Researcher: The target is Protein yippee-like from Komagataella phaffii: MGLRNSVLLEAPQVVFGEKCITFGCKNCSTHLSQSKQVISDKYRGRLGNAFLVNKVVNILRGQAERRHMTTGLYMVCDIKCHQCKKVIGWEYLSADDDTQQFKVGKFILEANGIIYVQ

The starting nanobody, numbered sequentially along its chain: QVQLVESGGGLAQAGGSLRLSCAASGRDVSLMNMAWFRQPPGKEREFVAAGYAFSGSTYYADSVKGRFTISRDNAKNTVYLQMNSLKPEDTAVYYCAATFSLDFRKPENIQYWGQGTQVTVSS

This is the structural model for those sequences.
């Protein structure tokens, strides 16, 4: 059996006009994060919008690598859904530019790899 | 099932304004991301504007930035497109769109479409 135990997050709901949404893997619906973890939804990923988030669950980390981005040079690792192994974004491991240090330890979720889970 | 009903289309002069409305109804529609697409004559359906339900953040195609504004009234489950400084190239059928996908710029990720409303801008 190759299935992993997944952490389950709260179901999406609207409370007092605020929307609390659980994000899951587009391919298999495994829970990955929540809207309350989103620092910014104005980032760009490889193929569209991306979210800078504080925390993710149910992921595997890929190989650390240097990556050139518009804001400078970083060490990152891809993050994958731990069930289906699809790449869903990356983690910032270090940033060469001091002004970008706030990203370190944070994650990018690519909008094209996630859905909200009902 | 979600239903989307557009209104407010019509004929406008270049430089003029129109406001489109899209009334949305159905289960969980308040949680769906809402967008406007358009299909110019003889062209493919193209993204115009959208917003994330969870954050209220809005996004625009480059060709409409600064002229069009998307807004949403969650109490009425209605999304609007305010179109100012209209140009003849804005002539198209405008479609309201709804999706749970977070990658809403692509028509293939849209789950529900309205029937469309014609906007014609004369010079």
């Amino acid at each position: 059996m190759g299935l992993r135990n997944s952490v389950l997050l709260e179901a999406p709901q609207v409370v007092f006009g605020e929307k609390c949404i659980t994000f899951g893997c587009k391919n298999c619906s495994t829970h990955l994060s929540q809207s309350k973890q989103v620092i910014s939804d104005k980032y760009r990923g490889r193929l569209g919008n991306a979210f800078l988030v504080n925390k993710v669950v149910n992921i595997l980390r890929g190989q650390a690598e240097r990556r050139h981005m518009t804001t400078g040079l970083y060490m990152v690792c891809d993050i994958k859904c731990h069930q289906c192994k699809k790449v869903i974004g990356w983690e910032y491991l270090s940033a060469d530019d001091d002004t970008q240090q706030f990203k370190v330890g944070k994650f990018i979720l690519e909008a094209n790899g996630i859905i909200y889970v009902q | 099932q979600v239903q989307l009903v557009e209104s407010g289309g019509g004929l406008a002069q270049a430089g003029g304004s129109l406001r489109l409305s899209c009334a949305a109804s159905g289960r969980d529609v308040s949680l769906m991301n809402m967008a406007w697409f358009r299909q110019p004559p003889g062209k493919e359906r193209e993204f115009v504007a959208a917003g994330y339900a969870f954050s209220g953040s809005t996004y625009y195609a480059d060709s409409v930035k600064g002229r069009f504004t998307i807004s949403r009234d969650n109490a009425k489950n209605t999304v609007y497109l305010q179109m100012n400084s209209l140009k003849p190239e804005d002539t198209a059928v405008y479609y309201c769109a709804a999706t749970f996908s977070l990658d809403f710029r692509k028509p293939e990720n849209i789950q529900y479409w309205g029937q469309g409303t014609q906007v014609t801008v004369s010079s």

Modeller: All structures and binding effects here are predicted by computation; none is measured in a laboratory.

Researcher: What does Y52K+F100R do?

Modeller: It makes the nanobody far less likely to bind, by the model, so the starting design remains the current lead. Tyr52 in CDR2 lies against target Asp41 and Phe51 and hydrogen-bonds to Asn49, while Phe100 in CDR3 rests on target Tyr116 and Gln118. With both rings replaced by flexible cations, no reliable binding position emerges.

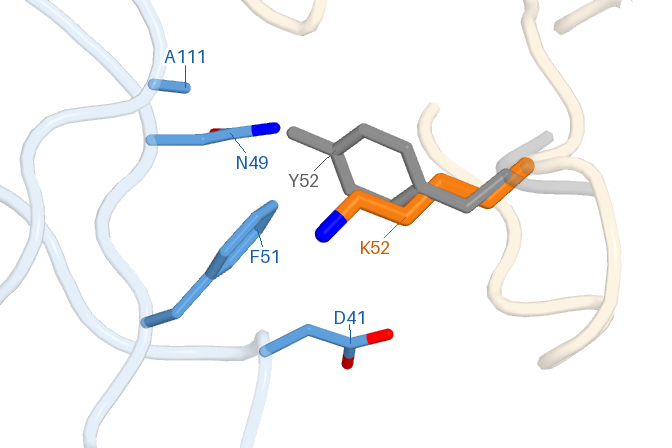
Y52K is overlaid on the earlier pose near target Asp41, Asn49 and Phe51, with the old side chain gray, the new one orange and target residues blue. Throughout, dashed lines are the polar contacts of just the one model drawn; the text goes by what most predictions agree on, which may be fewer bonds.

Researcher: And A53G+F100R?

Modeller: Predicted binding is stronger, and this becomes the current lead. Ala53 in CDR2 touches target Lys19, whereas Gly53 makes backbone hydrogen bonds to Lys19 and Tyr116, perhaps because it can approach more closely. Arg100 keeps contact with that tyrosine and adds hydrogen bonds to its backbone. Since arginine is tolerated here, Lys52 is the likelier culprit in the first step.

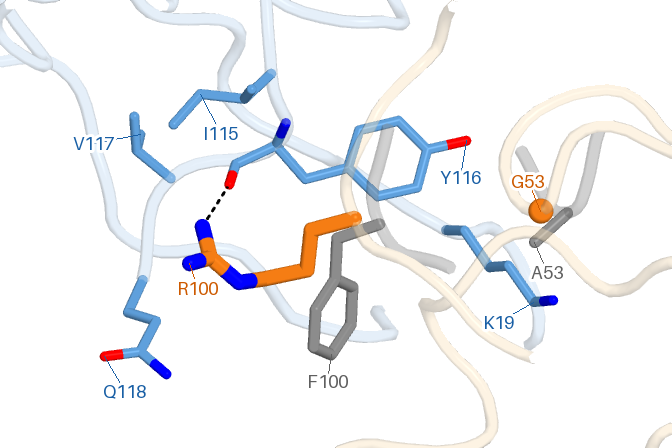
A53G+F100R is shown with target Lys19, Tyr116 and Gln118.

Researcher: What about Y52R+Y59L?

Modeller: The pair is predicted to be deleterious. Arg52 keeps the tyrosine's contacts and forms a salt bridge with target Asp41, but also sits near the positive Lys42. Leu59 in CDR2, lacking a hydroxyl, loses Tyr59's hydrogen bond to the target's Asp41 backbone and its contact with Asn49. The salt bridge apparently cannot offset those costs.

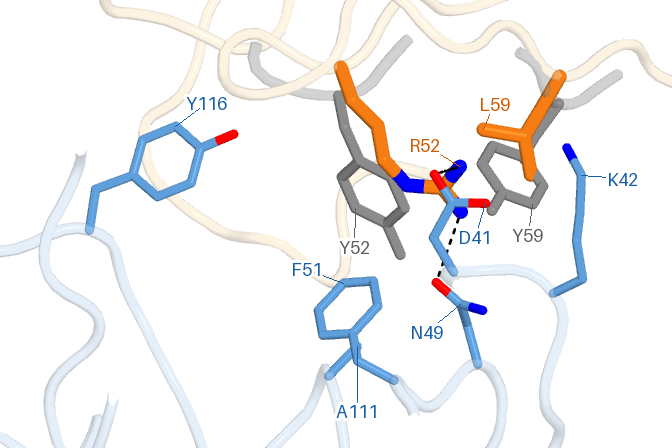
Y52R+Y59L appears beside target Asp41, Lys42 and Asn49.

Researcher: How does G53A+L102V+D103G fare?

Modeller: It is predicted to be neutral, leaving the current lead in place. Ala53 gives up glycine's hydrogen bonds. In CDR3, Val102 retains most of leucine's hydrophobic patch, target Phe51, Ala111, Ile114 and Tyr116, but misses Ile115. Gly103 only grazes target Asn112, which Asp103 leans on. These losses would suggest a penalty, so the contacts don't explain the tie.

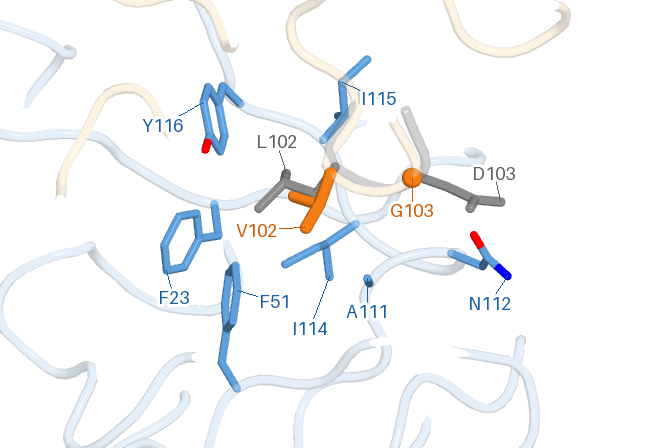
L102V+D103G is drawn with target Phe51, Asn112, Ile114 and Ile115.

Researcher: What happens with M32Y+S101V?

Modeller: Together they are predicted to stabilize the complex, and both are carried forward. Position 32 in CDR1 only brushes target Tyr116 either way. In CDR3, Ser101 hardly reaches target Ile115, but the branched, nonpolar Val101 nestles against it and Lys26. The neighbouring Leu102 gains a main-chain hydrogen bond with target Ile114. Valine seems the likelier contributor, though it isn't isolated.

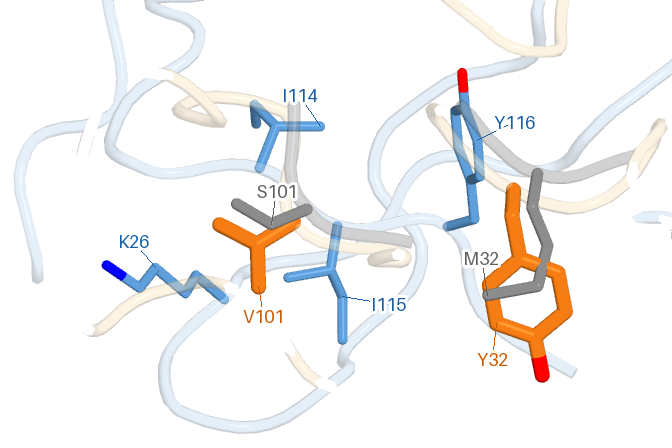
M32Y+S101V is shown near target Lys26, Ile115 and Tyr116.

Researcher: And Y59T+L102V?

Modeller: Predicted binding is weaker. Thr59 has a hydroxyl but seems too short to reach target Asp41 and Asn49 as tyrosine does. Val102 keeps all of leucine's contacts and adds target Phe23. With L102V also present in a neutral step, suspicion falls mainly on losing Tyr59.

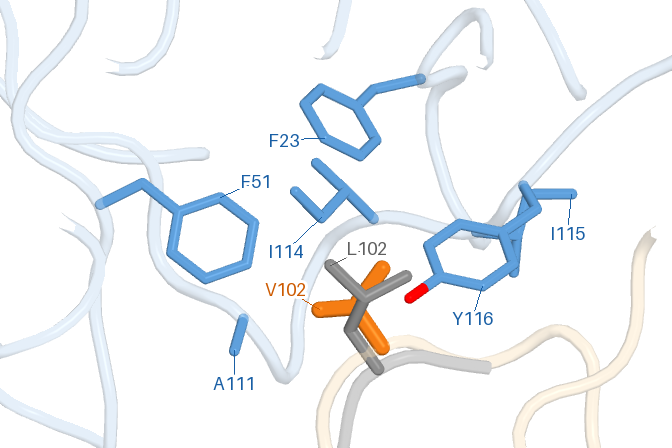
L102V is pictured among target Phe23, Phe51 and Ile114.

Researcher: What comes of Y52F+S57P+N109T?

Modeller: The model predicts a strongly destabilized complex. Each mutation removes a hydrogen bond to the target: Tyr52's to Asn49, Ser57's from CDR2 to Asp41, and Asn109's from CDR3 to Lys26. Phe52 and Pro57 still touch the target, while Thr109 has no lasting contact. Nonpolar contact seems a poor substitute here, but the blame can't be apportioned.

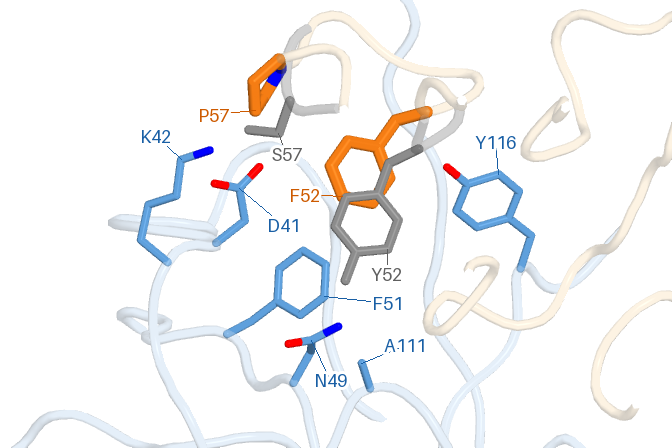
Y52F+S57P is shown against target Asp41, Asn49 and Phe51.

Researcher: How about Y32W+Y52L?

Modeller: This variant is less likely to bind, by the model. Trp32, like the tyrosine, only skims target Tyr116, so its extra bulk finds little to touch. Leu52 still meets target Asp41 and Phe51 but cannot hydrogen-bond to Asn49. Losing the ring and hydroxyl at 52 is a plausible cause.

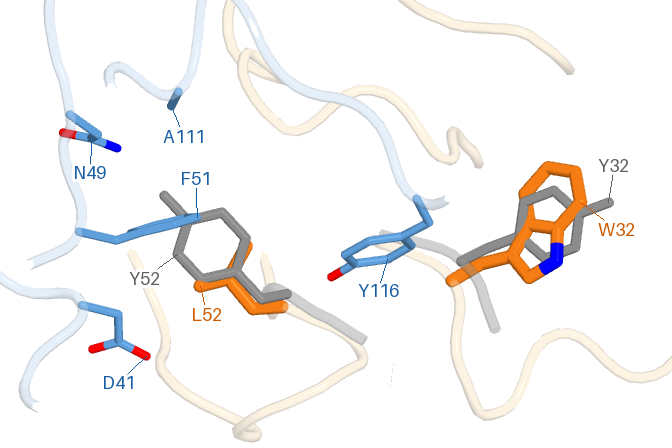
Y32W+Y52L appears with target Asp41, Phe51 and Tyr116.

Researcher: What does F54K+L102Y+F104Y give?

Modeller: Predicted binding is far weaker, and the model finds no convincing placement. In the current lead, Phe54 of CDR2 sits among target Phe23, Ser35, Val38, Asp41, Phe51 and Tyr116, with Leu102 covering the adjoining patch. Lysine would bring charge into largely nonpolar surroundings, and Tyr102 may be too bulky. Phe104 in CDR3 has no consistent target contact to lose.

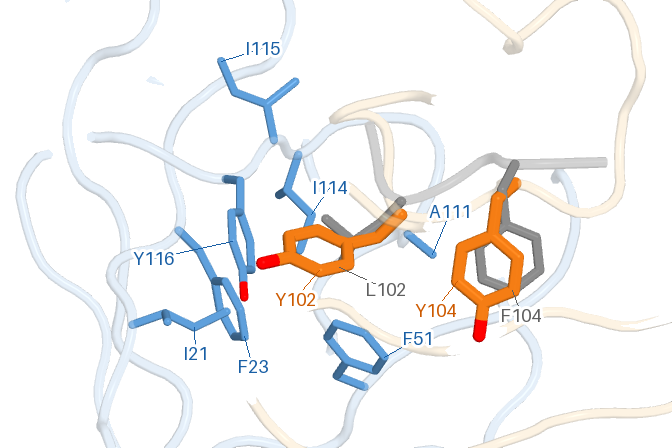
L102Y+F104Y is drawn near target Phe23, Phe51 and Ile114.

Researcher: And Y52R+N109T?

Modeller: That is predicted to be highly deleterious. Arg52 again preserves the tyrosine's contacts and pairs with target Asp41, while Thr109 drops the hydrogen bond to target Lys26. Both steps containing N109T fall steeply, which hints that the asparagine matters, although both also replace Tyr52.

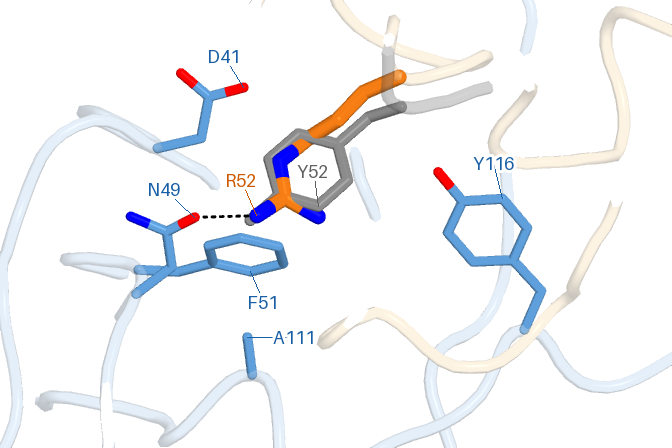
Y52R is shown beside target Asp41, Asn49 and Phe51.

Researcher: What is the effect of S30G+R105Y+K106R?

Modeller: Predicted binding is much stronger, making this the current lead. In CDR3, neither Arg105 nor Lys106 holds the target steadily. Tyr105 now rests on target Asn49 and hydrogen-bonds to it, as Tyr52 gives up its own bond there. Arg106, whose guanidinium offers several donors, bonds to target Asn112 and the Leu47 backbone. Gly30 in CDR1 loses serine's contact with target Lys19 and just grazes Ile21, so the gain probably comes from CDR3.

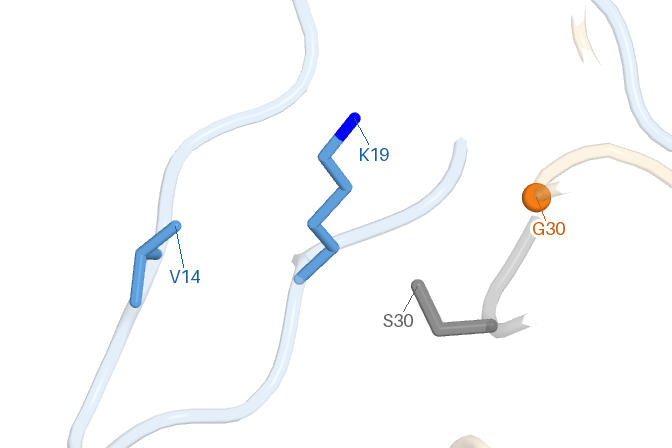
S30G is pictured near target Val14 and Lys19.

Researcher: How does L31Y+D103W do?

Modeller: It is predicted to destabilize the complex greatly. Leu31 in CDR1 touches target Tyr116 and Gln118; Tyr31 trades the former for Val15. Trp103 spreads over target Leu47, Gly48 and Asn49 but loses Asp103's main-chain hydrogen bond with target Ala111. Arg106 also loses its bond to the target's Leu47. The large rings may displace useful interactions even as they cover more surface.

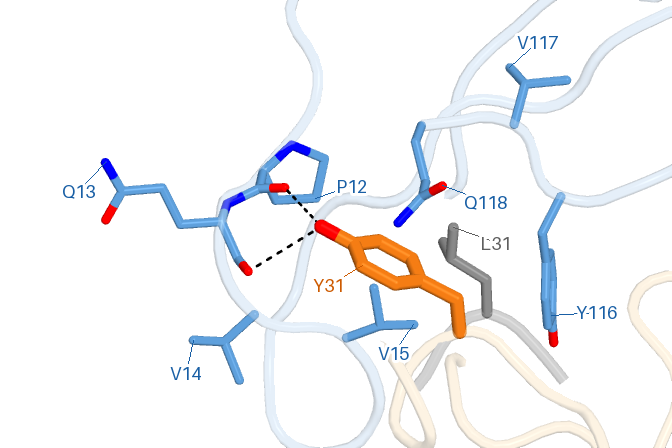
L31Y is shown with target Val15, Tyr116 and Gln118.

Researcher: What about Y52L+N109R?

Modeller: Binding becomes much less likely, by the model. Leu52 keeps contact with target Asp41 and Phe51. Asn109, which in the current lead hydrogen-bonds to target Lys26 and Asn112, gives way to an arginine that loses both bonds and puts positive charge beside that lysine. Repulsion probably adds to any cost of removing Tyr52.

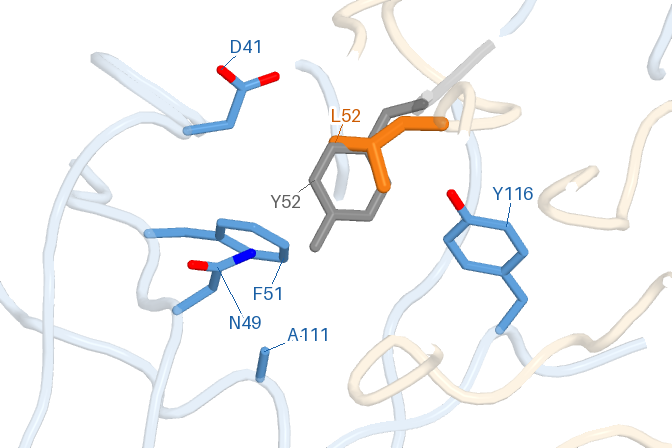
Y52L appears next to target Asp41 and Phe51.

Researcher: And V101L+N109V?

Modeller: Predicted binding is again far weaker. Leu101 touches target Lys26 and Ile115 just as valine does, but Val109 has no polar side chain to bond with target Lys26 or Asn112. Asp103 also loses its hold on target Ala111. With Tyr52 intact, this strengthens the case for Asn109, though the larger Leu101 may contribute.

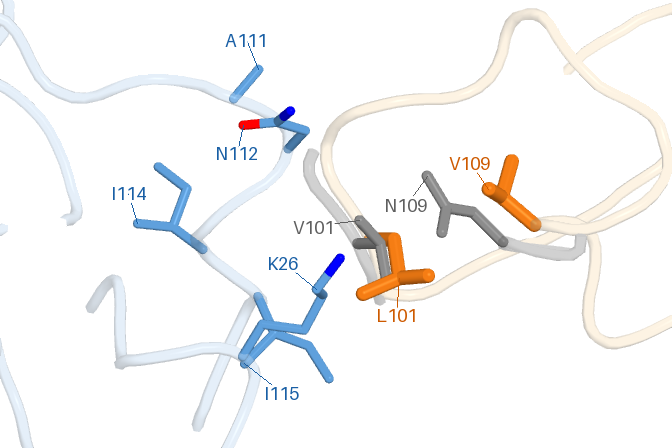
V101L+N109V is drawn with target Lys26, Asn112 and Ile115.

Researcher: What does Y32F+R106K do?

Modeller: The pair is predicted to be strongly deleterious. Phe32 stays at the fringe of target Tyr116. Lys106 keeps the positive charge but loses arginine's hydrogen bonds to target Leu47 and Asn112. That suggests the guanidinium's reach and geometry matter more than charge alone.

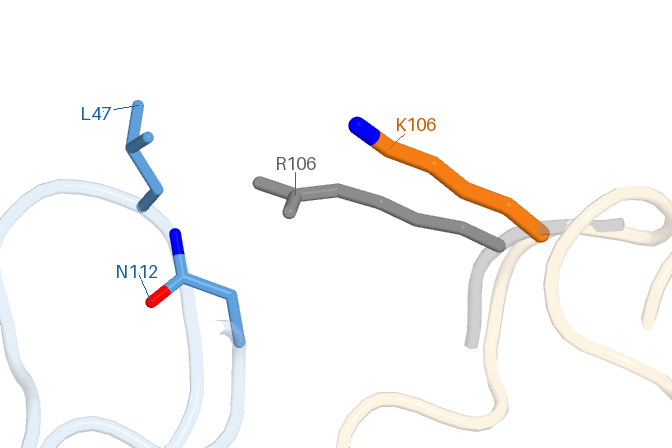
R106K is shown beside target Leu47 and Asn112.

Researcher: How about Y52W+S55N+R100K?

Modeller: A large destabilization is predicted. Trp52 keeps target Asp41 and Phe51 and adds Asn49, and Asn55 in CDR2 preserves serine's hydrogen bond to that aspartate. Lys100 retains the main-chain bond with target Tyr116, but loses arginine's other bond there and its contact with Ile115, reaching the Gln118 backbone instead. These modest shifts don't explain so steep a drop.

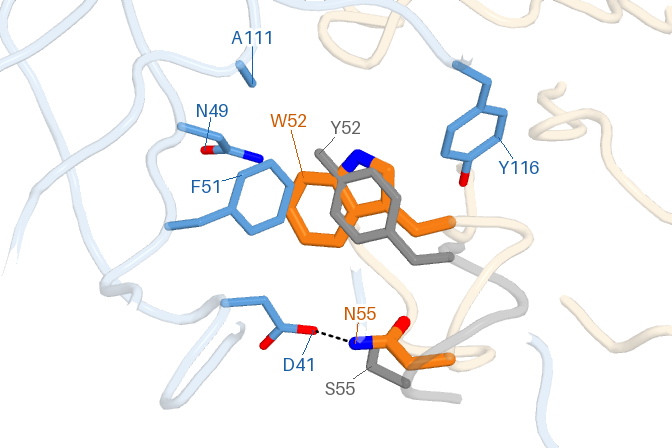
Y52W+S55N is pictured with target Asp41, Asn49 and Phe51.

Researcher: And F54R+Y105K?

Modeller: Predicted binding is weaker. Arg54 makes no lasting contact, leaving the largely hydrophobic site around target Phe23, Val38 and Phe51 without its ring. Lys105 loses tyrosine's interactions with target Asn49 and lies near the positive Arg44. Both sites seem poorly suited to a cation.

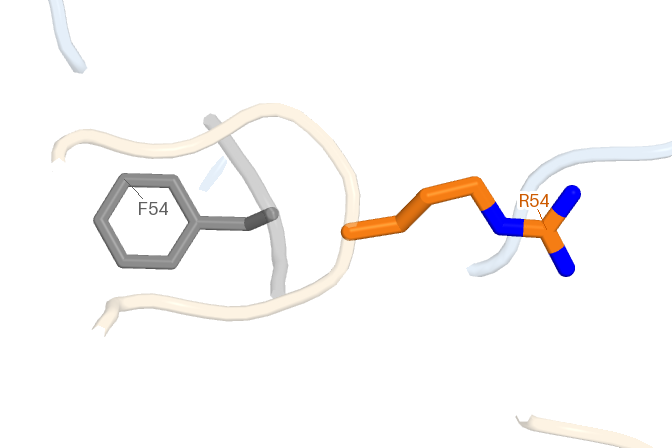
F54R is shown with the old binder overlaid on the new pose, and no target residue near enough to draw.

Researcher: Which design comes out best overall?

Modeller: The current lead, carrying S30G+M32Y+A53G+F100R+S101V+R105Y+K106R. Its predicted binding is much stronger than the starting design's, and its modelled interface is confident.

Its sequence is: QVQLVESGGGLAQAGGSLRLSCAASGRDVGLYNMAWFRQPPGKEREFVAAGYGFSGSTYYADSVKGRFTISRDNAKNTVYLQMNSLKPEDTAVYYCAATRVLDFYRPENIQYWGQGTQVTVSS

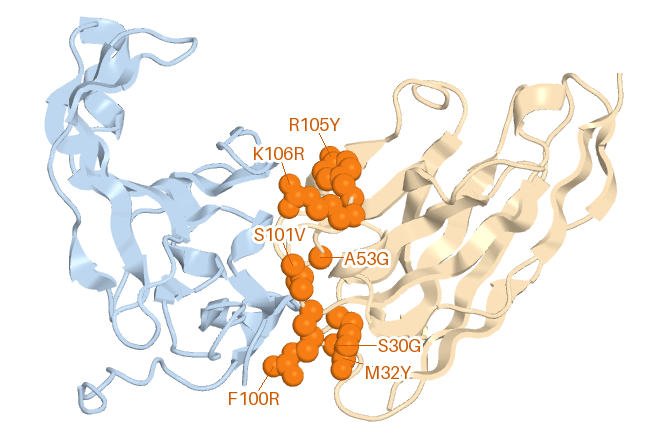
The final complex shows the target in pale blue and the binder in pale orange, with side chains that differ from the start as orange spheres.

Researcher: What does this target want from a binder?

Modeller: The predictions favor a hydrophobic centre ringed by hydrogen bonds, though the grouped mutations leave individual roles as inferences. The binder's Phe54 and an aliphatic residue at 102, leucine or perhaps valine, cover the patch around target Phe23, Phe51, Ile114 and Tyr116. Val101 adds nonpolar contact with target Ile115, while Arg100 and Leu102 bond to the backbone of that target strand.

Around this centre, the predictions favor Ser55, Ser57 and the long-reaching Tyr59 as donors to target Asp41, with Tyr52 alongside; no variant replacing Tyr52 improves on its lead. They also favor Tyr105 at target Asn49, Arg106 at target Leu47 and Asn112, and the neutral, polar Asn109 at target Lys26 and Asn112.

They argue against positive charge at binder positions 52, 54, 105 and 109, against bulky rings at 31, 102 and 103, and against assuming that lysine can stand in for arginine.